Designing a nanobody against MsgA

A phenylalanine sits on a helix of MsgA, a DinI-like protein from Vibrio tapetis, near a strand with backbone groups open to hydrogen bonding. This surface is the target of a 121-residue nanobody.

Target sequence: MRVEMMVQKDKLPKNGLSLITVELEKRLHGIFPDAKVRVRAGTSNRLDIYAHKDKKTLANNIVEQAFNEADEWLFSES

Starting nanobody: EVQLVESGGGVVQPGGSLRLSCAASGFRFEYHSMSWVRQAPGKGPEWVSAISMFGNLAYYADSVKGRFTISRDNSKNTLYLQMNSLRPEDTALYYCAKDKGVTTRGNYKISSQGTLVTVSS

Co-folded model of the target and the binder:
């Protein structure tokens, strides 16, 4: 499984891209131990998941739940 | 504070079309799945559609599939619902809401006034 993401960097904290990569790999590796995440900065948000259809849906839900909880790991500052 | 403001409702004949808009502020719109929910007179809330935060996944209730299209513009913090082939049964107050996940229908909180859609001959 490979996860390719583009995010708008101007709304991210310092080291935001690294924080996203680490958190997404952590959550995905619980179910997909071979998942590789690549996150890059861009002018828009994009998500591409290269996997079989059933795995795509589950991986999308994992990514979305992570971002719904972003205050806990991306913007926690603490 | 989270603010969601719906617009685009109105009176339309059966078979007609409307496009609803939802302007969002007070939260990171681009990091949340969004839903449209409707409430017909005398009924409880009914989930209509959801869209993922990146816009790559969209889901619909069976009652609207093929007729409604959800979309979003993260640069404008705006959610849309294109409603085609409208039926009298689509008459309802329509709300947008933050959703905890595009597949977890029913995990939303209505915190807005809504926009009224009336479909009548």
């Amino acid at each position: 499984m490979r996860v390719e993401m583009m995010v708008q960097k101007d709304k991210l904290p310092k080291n935001g891209l690294s924080l996203i990569t680490v958190e997404l790999e952590k959550r995905l590796h619980g179910i997909f131990p071979d998942a590789k995440v690549r996150v890059r900065a861009g002018t828009s948000n994009r998500l591409d998941i290269y996997a079989h259809k059933d795995k795509k849906t589950l991986a999308n839900n994992i990514v979305e739940q992570a971002f719904n909880e972003a205050d806990e790991w991306l913007f926690s500052e603490s | 504070e989270v603010q969601l403001v719906e617009s685009g409702g109105g009176v339309v004949q059966p078979g007609g079309s409307l496009r609803l808009s939802c302007a969002a502020s007070g939260f990171r719109f681009e990091y949340h799945s969004m839903s449209w929910v409707r409430q017909a007179p005398g009924k409880g809330p009914e989930w209509v559609s959801a869209i993922s935060m990146f816009g790559n996944l969209a889901y619909y209730a069976d009652s609207v599939k093929g007729r409604f299209t959800i979309s979003r513009d993260n640069s404008k913090n705006t959610l849309y619902l294109q409603m085609n082939s409208l039926r009298p049964e689509d008459t309802a107050l329509y709300y947008c809401a933050k959703d905890k996940g595009v597949t977890t229908r029913g995990n939303y909180k209505i915190s807005s006034q809504g926009t009224l859609v009336t479909v009548s001959s």

All structures and binding outcomes here are computed predictions, and none has been measured. Numbering runs sequentially along each chain, not by an antibody scheme. Residues belong to the nanobody unless marked as the target's. Each candidate is made from and compared with the reference, the best design so far.

Candidate 1. Q: Good or bad for predicted binding: L57→S with T103→H? A: Bad, so the starting design remains the reference. There, L57 rests against target N60 and T103 hydrogen-bonds to target N61. The candidate cannot be placed reliably on the target, so its contacts offer no explanation.

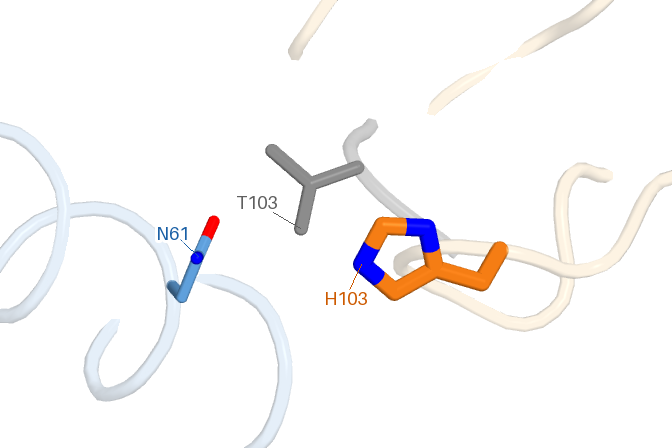
T103→H overlaid on the earlier pose near target N61, with the old side chain gray, the new one orange and the target blue. Only one of the repeated predictions is pictured each time, with dashes for its possible hydrogen bonds; the discussion ignores those that don't recur across predictions.

Candidate 2. Q: Up, down or flat: where do G55→E and V102→P send predicted binding? A: Far up, making this the new reference. Where glycine has no stable contact, E55 forms a backbone-to-backbone hydrogen bond with target N45, which E30 and M53 now also reach. Positions 102 and 53 lose their backbone bonds to target E64, and E30 its salt bridge to target K11. Closer engagement around target N45 may outweigh the losses, but neither change can be credited alone.

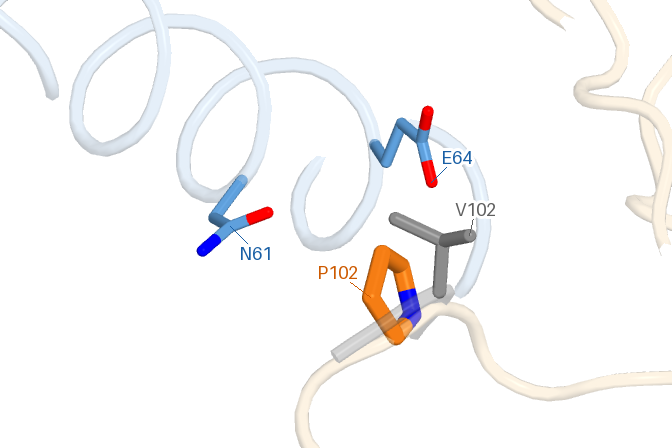
V102→P beside target N61 and E64.

Candidate 3. Q: Would N56→D help or hurt the modelled interaction? A: Hurt. N56 lies against target R46 and hydrogen-bonds to the backbone of target L47, while aspartate holds neither contact. A likely reason is that the amide can donate a hydrogen bond and the carboxylate cannot.

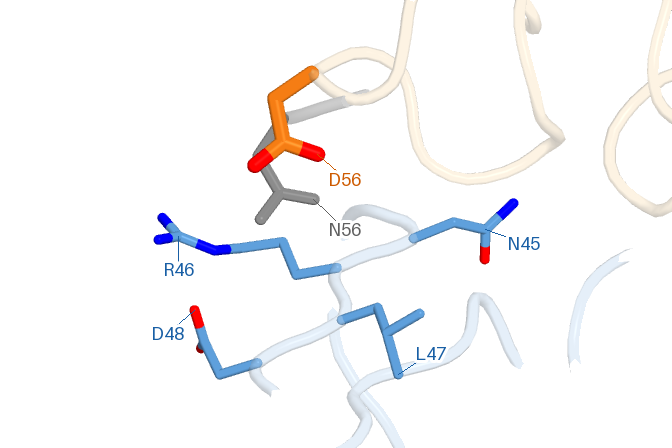
N56→D beside target N45, R46, L47 and D48.

Candidate 4. Q: Only predicted improvements fit the budget. Does M53→S with E55→H qualify? A: No, expected binding falls sharply. Serine only grazes target N45 and F67, which the longer methionine presses against, and H55 lacks the backbone bond to target N45. Either loss could contribute.

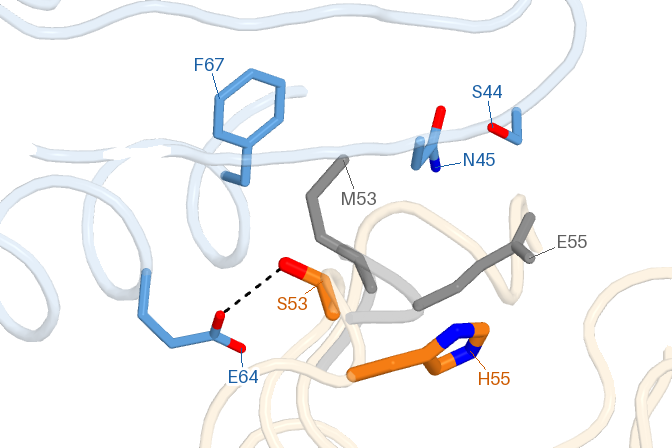
M53→S and E55→H near target S44, N45, E64 and F67.

Candidate 5. Q: Good or bad for computed binding: F54→L? A: Very bad. F54 spans target M5, N45, R46, L47, V63 and F67, whereas leucine reaches only target M5 and L47. Hydrophobicity alone seems insufficient, probably because it takes a broad ring to bridge the strands and the helix.

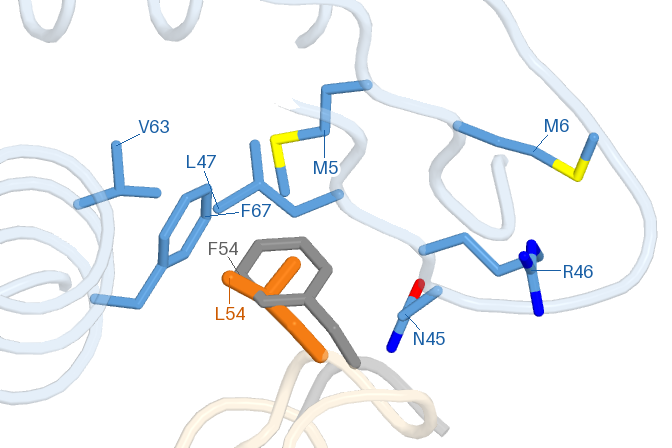
F54→L among target M5, N45, R46, L47, V63 and F67.

Candidate 6. Q: Up, down or flat: how do M53→N and P102→Q affect predicted binding? A: Far down. N53 keeps contact with target F67 but loses target N45, while Q102 settles against target N61 and E64. A polar amide may suit the aromatic surface poorly, or proline's rigidity may be missed.

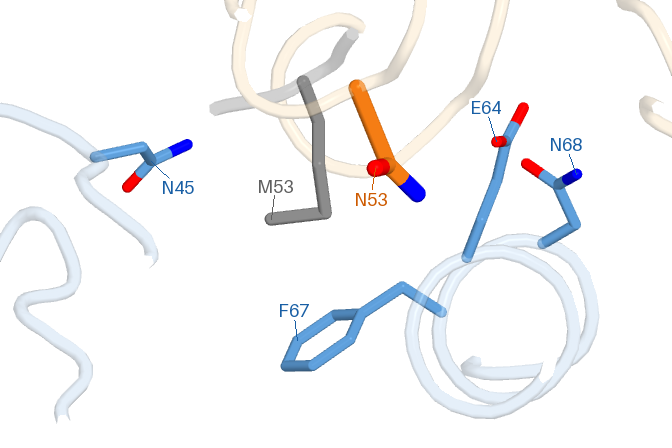
M53→N near target N45, E64, F67 and N68.

Candidate 7. Q: Would E30→D with Y31→F help or hurt the predicted interaction? A: Neither, really, so the reference stands. D30 adds a salt bridge to target K11. F31 keeps target F67 and F75 and trades target L74 for target V7, K11 and L12. The pair is tolerated, but its new contacts bring no clear gain.

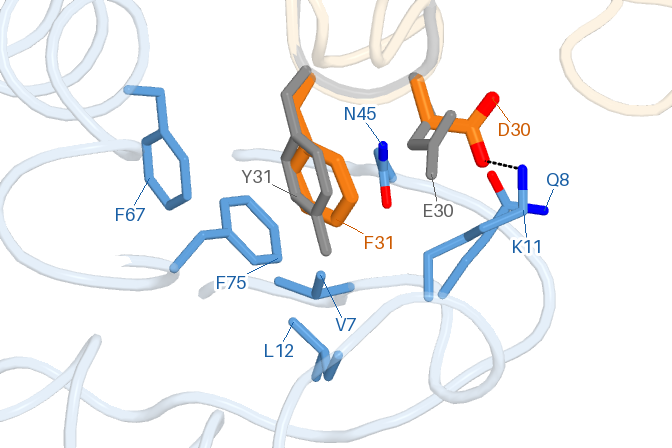
Y31→F and E30→D among target V7, K11, L12, N45, F67 and F75.

Candidate 8. Q: Does E55→Q with K100→Y qualify for a budget limited to improvements? A: It doesn't, as predicted binding drops. Position 55 keeps its bond to target N45, and position 100 its bond to target N68, so these backbone contacts do not explain the result. Both changes remove a charge, which might matter.

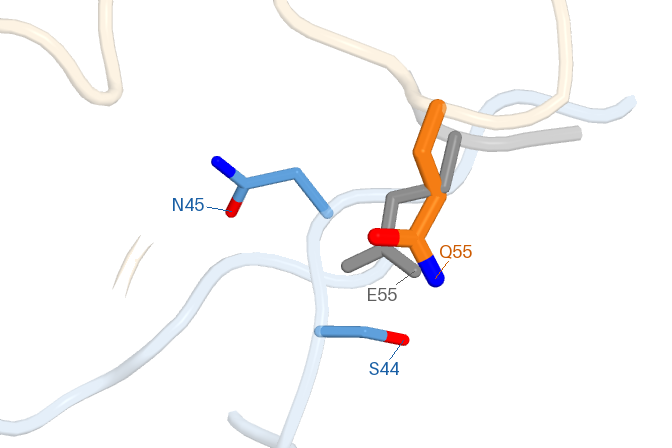
E55→Q beside target S44 and N45.

Candidate 9. Q: Good or bad for expected binding: E30→S? A: Good, and it joins E55 and P102 in the new reference. Serine keeps the backbone hydrogen bond to target N45, although M53 stops packing there. Neighbouring Y31 gains contact with target V7 and K11, including a hydrogen bond to the lysine's backbone. The smaller side chain may give the tyrosine room to settle.

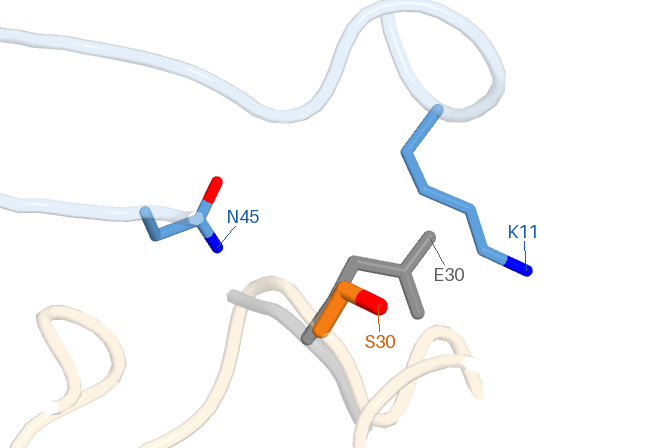
E30→S beside target K11 and N45.

Candidate 10. Q: Up, down or flat: what do M53→H and L57→T do to modelled binding? A: Down. H53 still meets target N45 and F67, but the shorter T57 only brushes target L47, where leucine makes hydrophobic contact. S30 also loses its bond to target N45. Either change may be responsible.

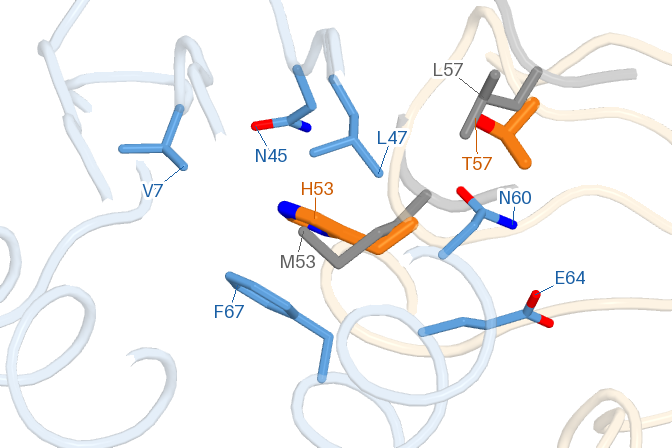
M53→H and L57→T near target N45, L47, N60 and F67.

Candidate 11. Q: Would R28→W with K100→Y help or hurt the computed interaction? A: Hurt, severely. Tryptophan keeps contact with target F75 but cannot replace arginine's salt bridge to target D71. Y100 loses the backbone bond to target N68. Removing positive charges near this acidic stretch of the target plausibly costs something, though the changes are not tested separately.

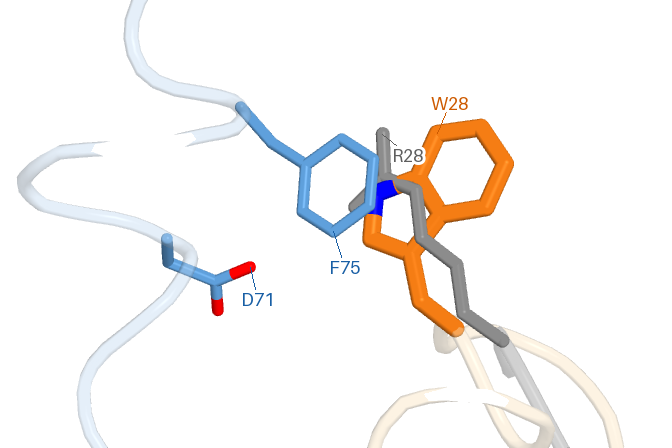
R28→W beside target D71 and F75.

Candidate 12. Q: With funds only for improvements, does T103→H qualify? A: No, predicted binding is flat and T103 stays. Threonine only skims target N61 and histidine has no lasting contact, so little seems at stake. This casts suspicion on L57→S in candidate 1, although T103 is more engaged in the starting design.

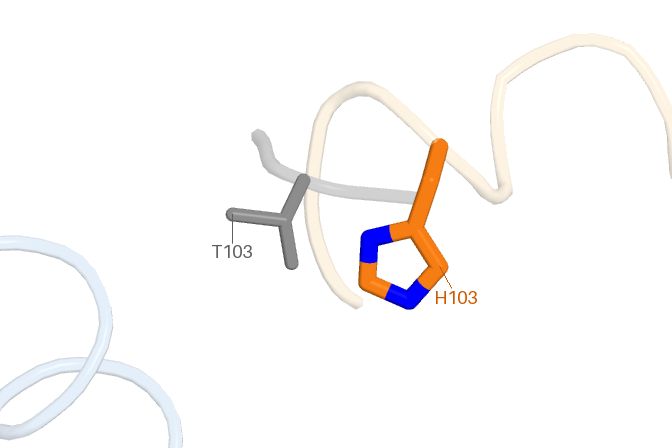
T103→H with the old binder overlaid on the new pose and no target residue near enough to draw.

Candidate 13. Q: Good or bad for predicted binding: Y31→I with N56→H? A: Very bad. Y31 lies across target V7, K11, F67, L74 and F75, while isoleucine reaches only the last and lacks the hydroxyl for hydrogen bonding. H56 keeps the bond to target L47 but leaves target R46, and M53 and E55 lose their bonds to target N45. Both changes may feed this broad loosening.

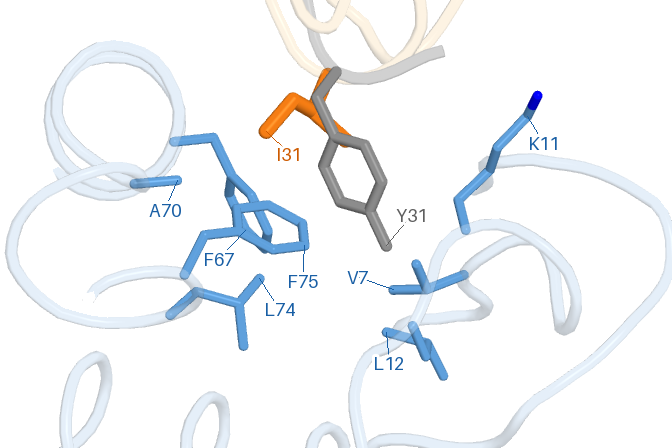
Y31→I among target V7, K11, F67, L74 and F75.

Candidate 14. Q: Up, down or flat: how does M53→W affect expected binding? A: Far down. Tryptophan touches target V7, N45 and F67 but lacks methionine's backbone bond to target N45. Meanwhile Y31 loses target V7 and F67 and its bond to target K11. The bulky ring appears to crowd the tyrosine out of place.

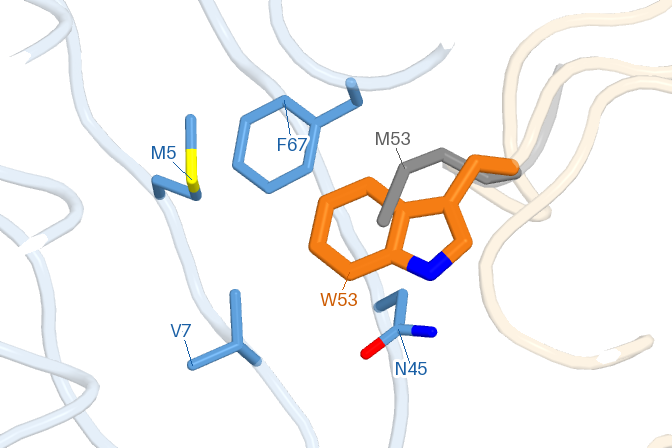
M53→W among target M5, V7, N45 and F67.

Candidate 15. Q: Would N56→I with T103→N help or hurt the modelled interaction? A: Hurt, by a wide margin. Neither new residue holds a stable contact, so the packing against target R46 and the bond to target L47 disappear. Since position 103 tolerates histidine, the likelier cause is isoleucine, whose side chain cannot hydrogen-bond to the strand.

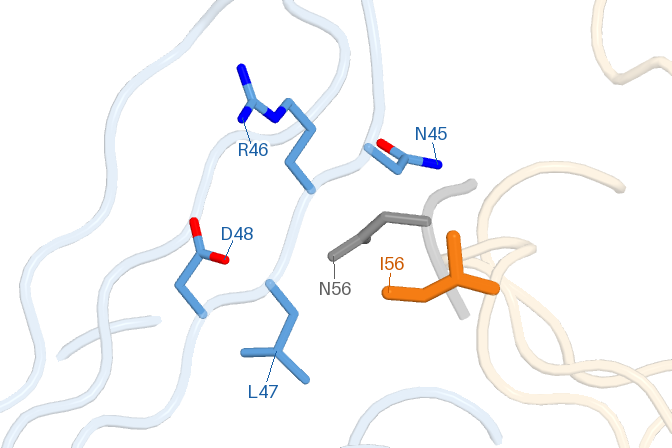
N56→I beside target N45, R46, L47 and D48.

Candidate 16. Q: Does S30→W with N56→E earn a place in an improvements-only budget? A: No, computed binding falls. W30 gives up the bond to target N45 and lies against target V7, K11 and F75, perhaps competing with Y31, which loses target V7. E56 keeps the bond to target L47 and forms a salt bridge with target R46, but E55 loses its bond to target N45 and L57 slips off target L47. The new contacts seem to come at their neighbours' expense.

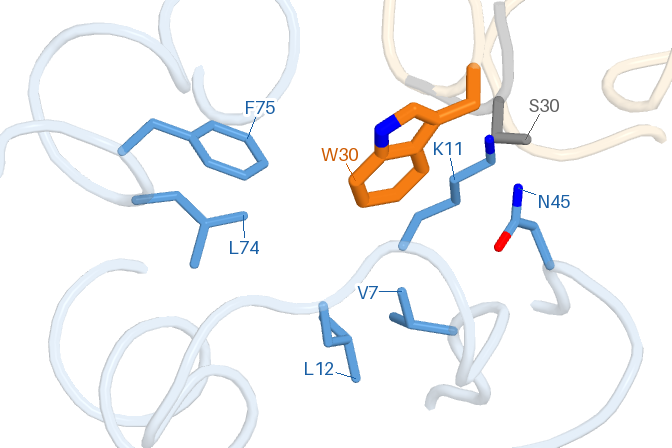
S30→W near target V7, K11, N45 and F75.

Candidate 17. Q: Good or bad for predicted binding: Y31→M? A: Bad. Methionine retains target F67 and F75 but loses target V7, K11 and L74, along with the hydrogen bond to the lysine's backbone. A slender chain probably covers this wide patch less well than a ring.

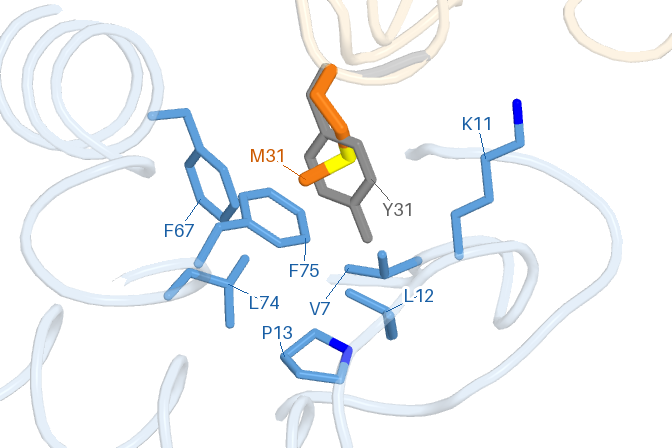
Y31→M among target V7, K11, F67, L74 and F75.

The best design overall is candidate 9, carrying E30→S, G55→E and V102→P. It is predicted to bind far better than the start, with moderate confidence in the modelled interface.

Final nanobody: EVQLVESGGGVVQPGGSLRLSCAASGFRFSYHSMSWVRQAPGKGPEWVSAISMFENLAYYADSVKGRFTISRDNSKNTLYLQMNSLRPEDTALYYCAKDKGPTTRGNYKISSQGTLVTVSS

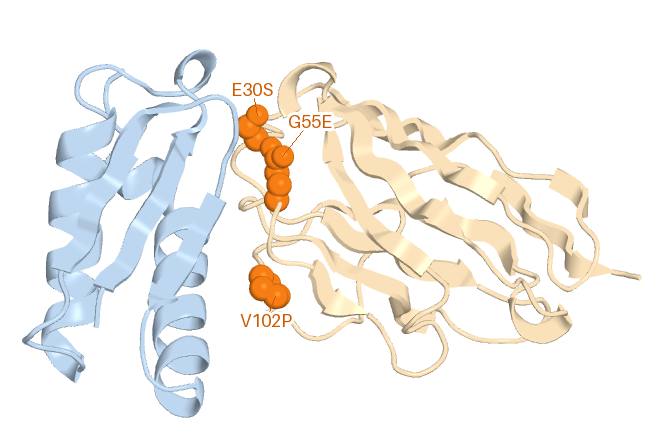
The final complex, with the target pale blue, the nanobody pale orange and the side chains that differ from the start as orange spheres.

For this target, the predictions favor aromatic rings at nanobody positions 31 and 54, both touching target F67. Phenylalanine suits 54 and tyrosine suits 31, where phenylalanine is also tolerated alongside D30. Nearby, they favor flexible methionine at 53 and small serine at 30. Along target N45 to L47, they favor the backbone bond from E55, asparagine's amide at 56 and probably leucine at 57. E55 and P102 are supported as a pair, while the case for keeping R28, opposite target D71, and K100 rests on combined changes. Position 103 appears more permissive.

The predictions disfavor removing either ring, putting tryptophan at 53 and replacing N56 with an acidic or, probably, a hydrophobic side chain. They also disfavor contacts gained by dislodging a well-placed neighbour.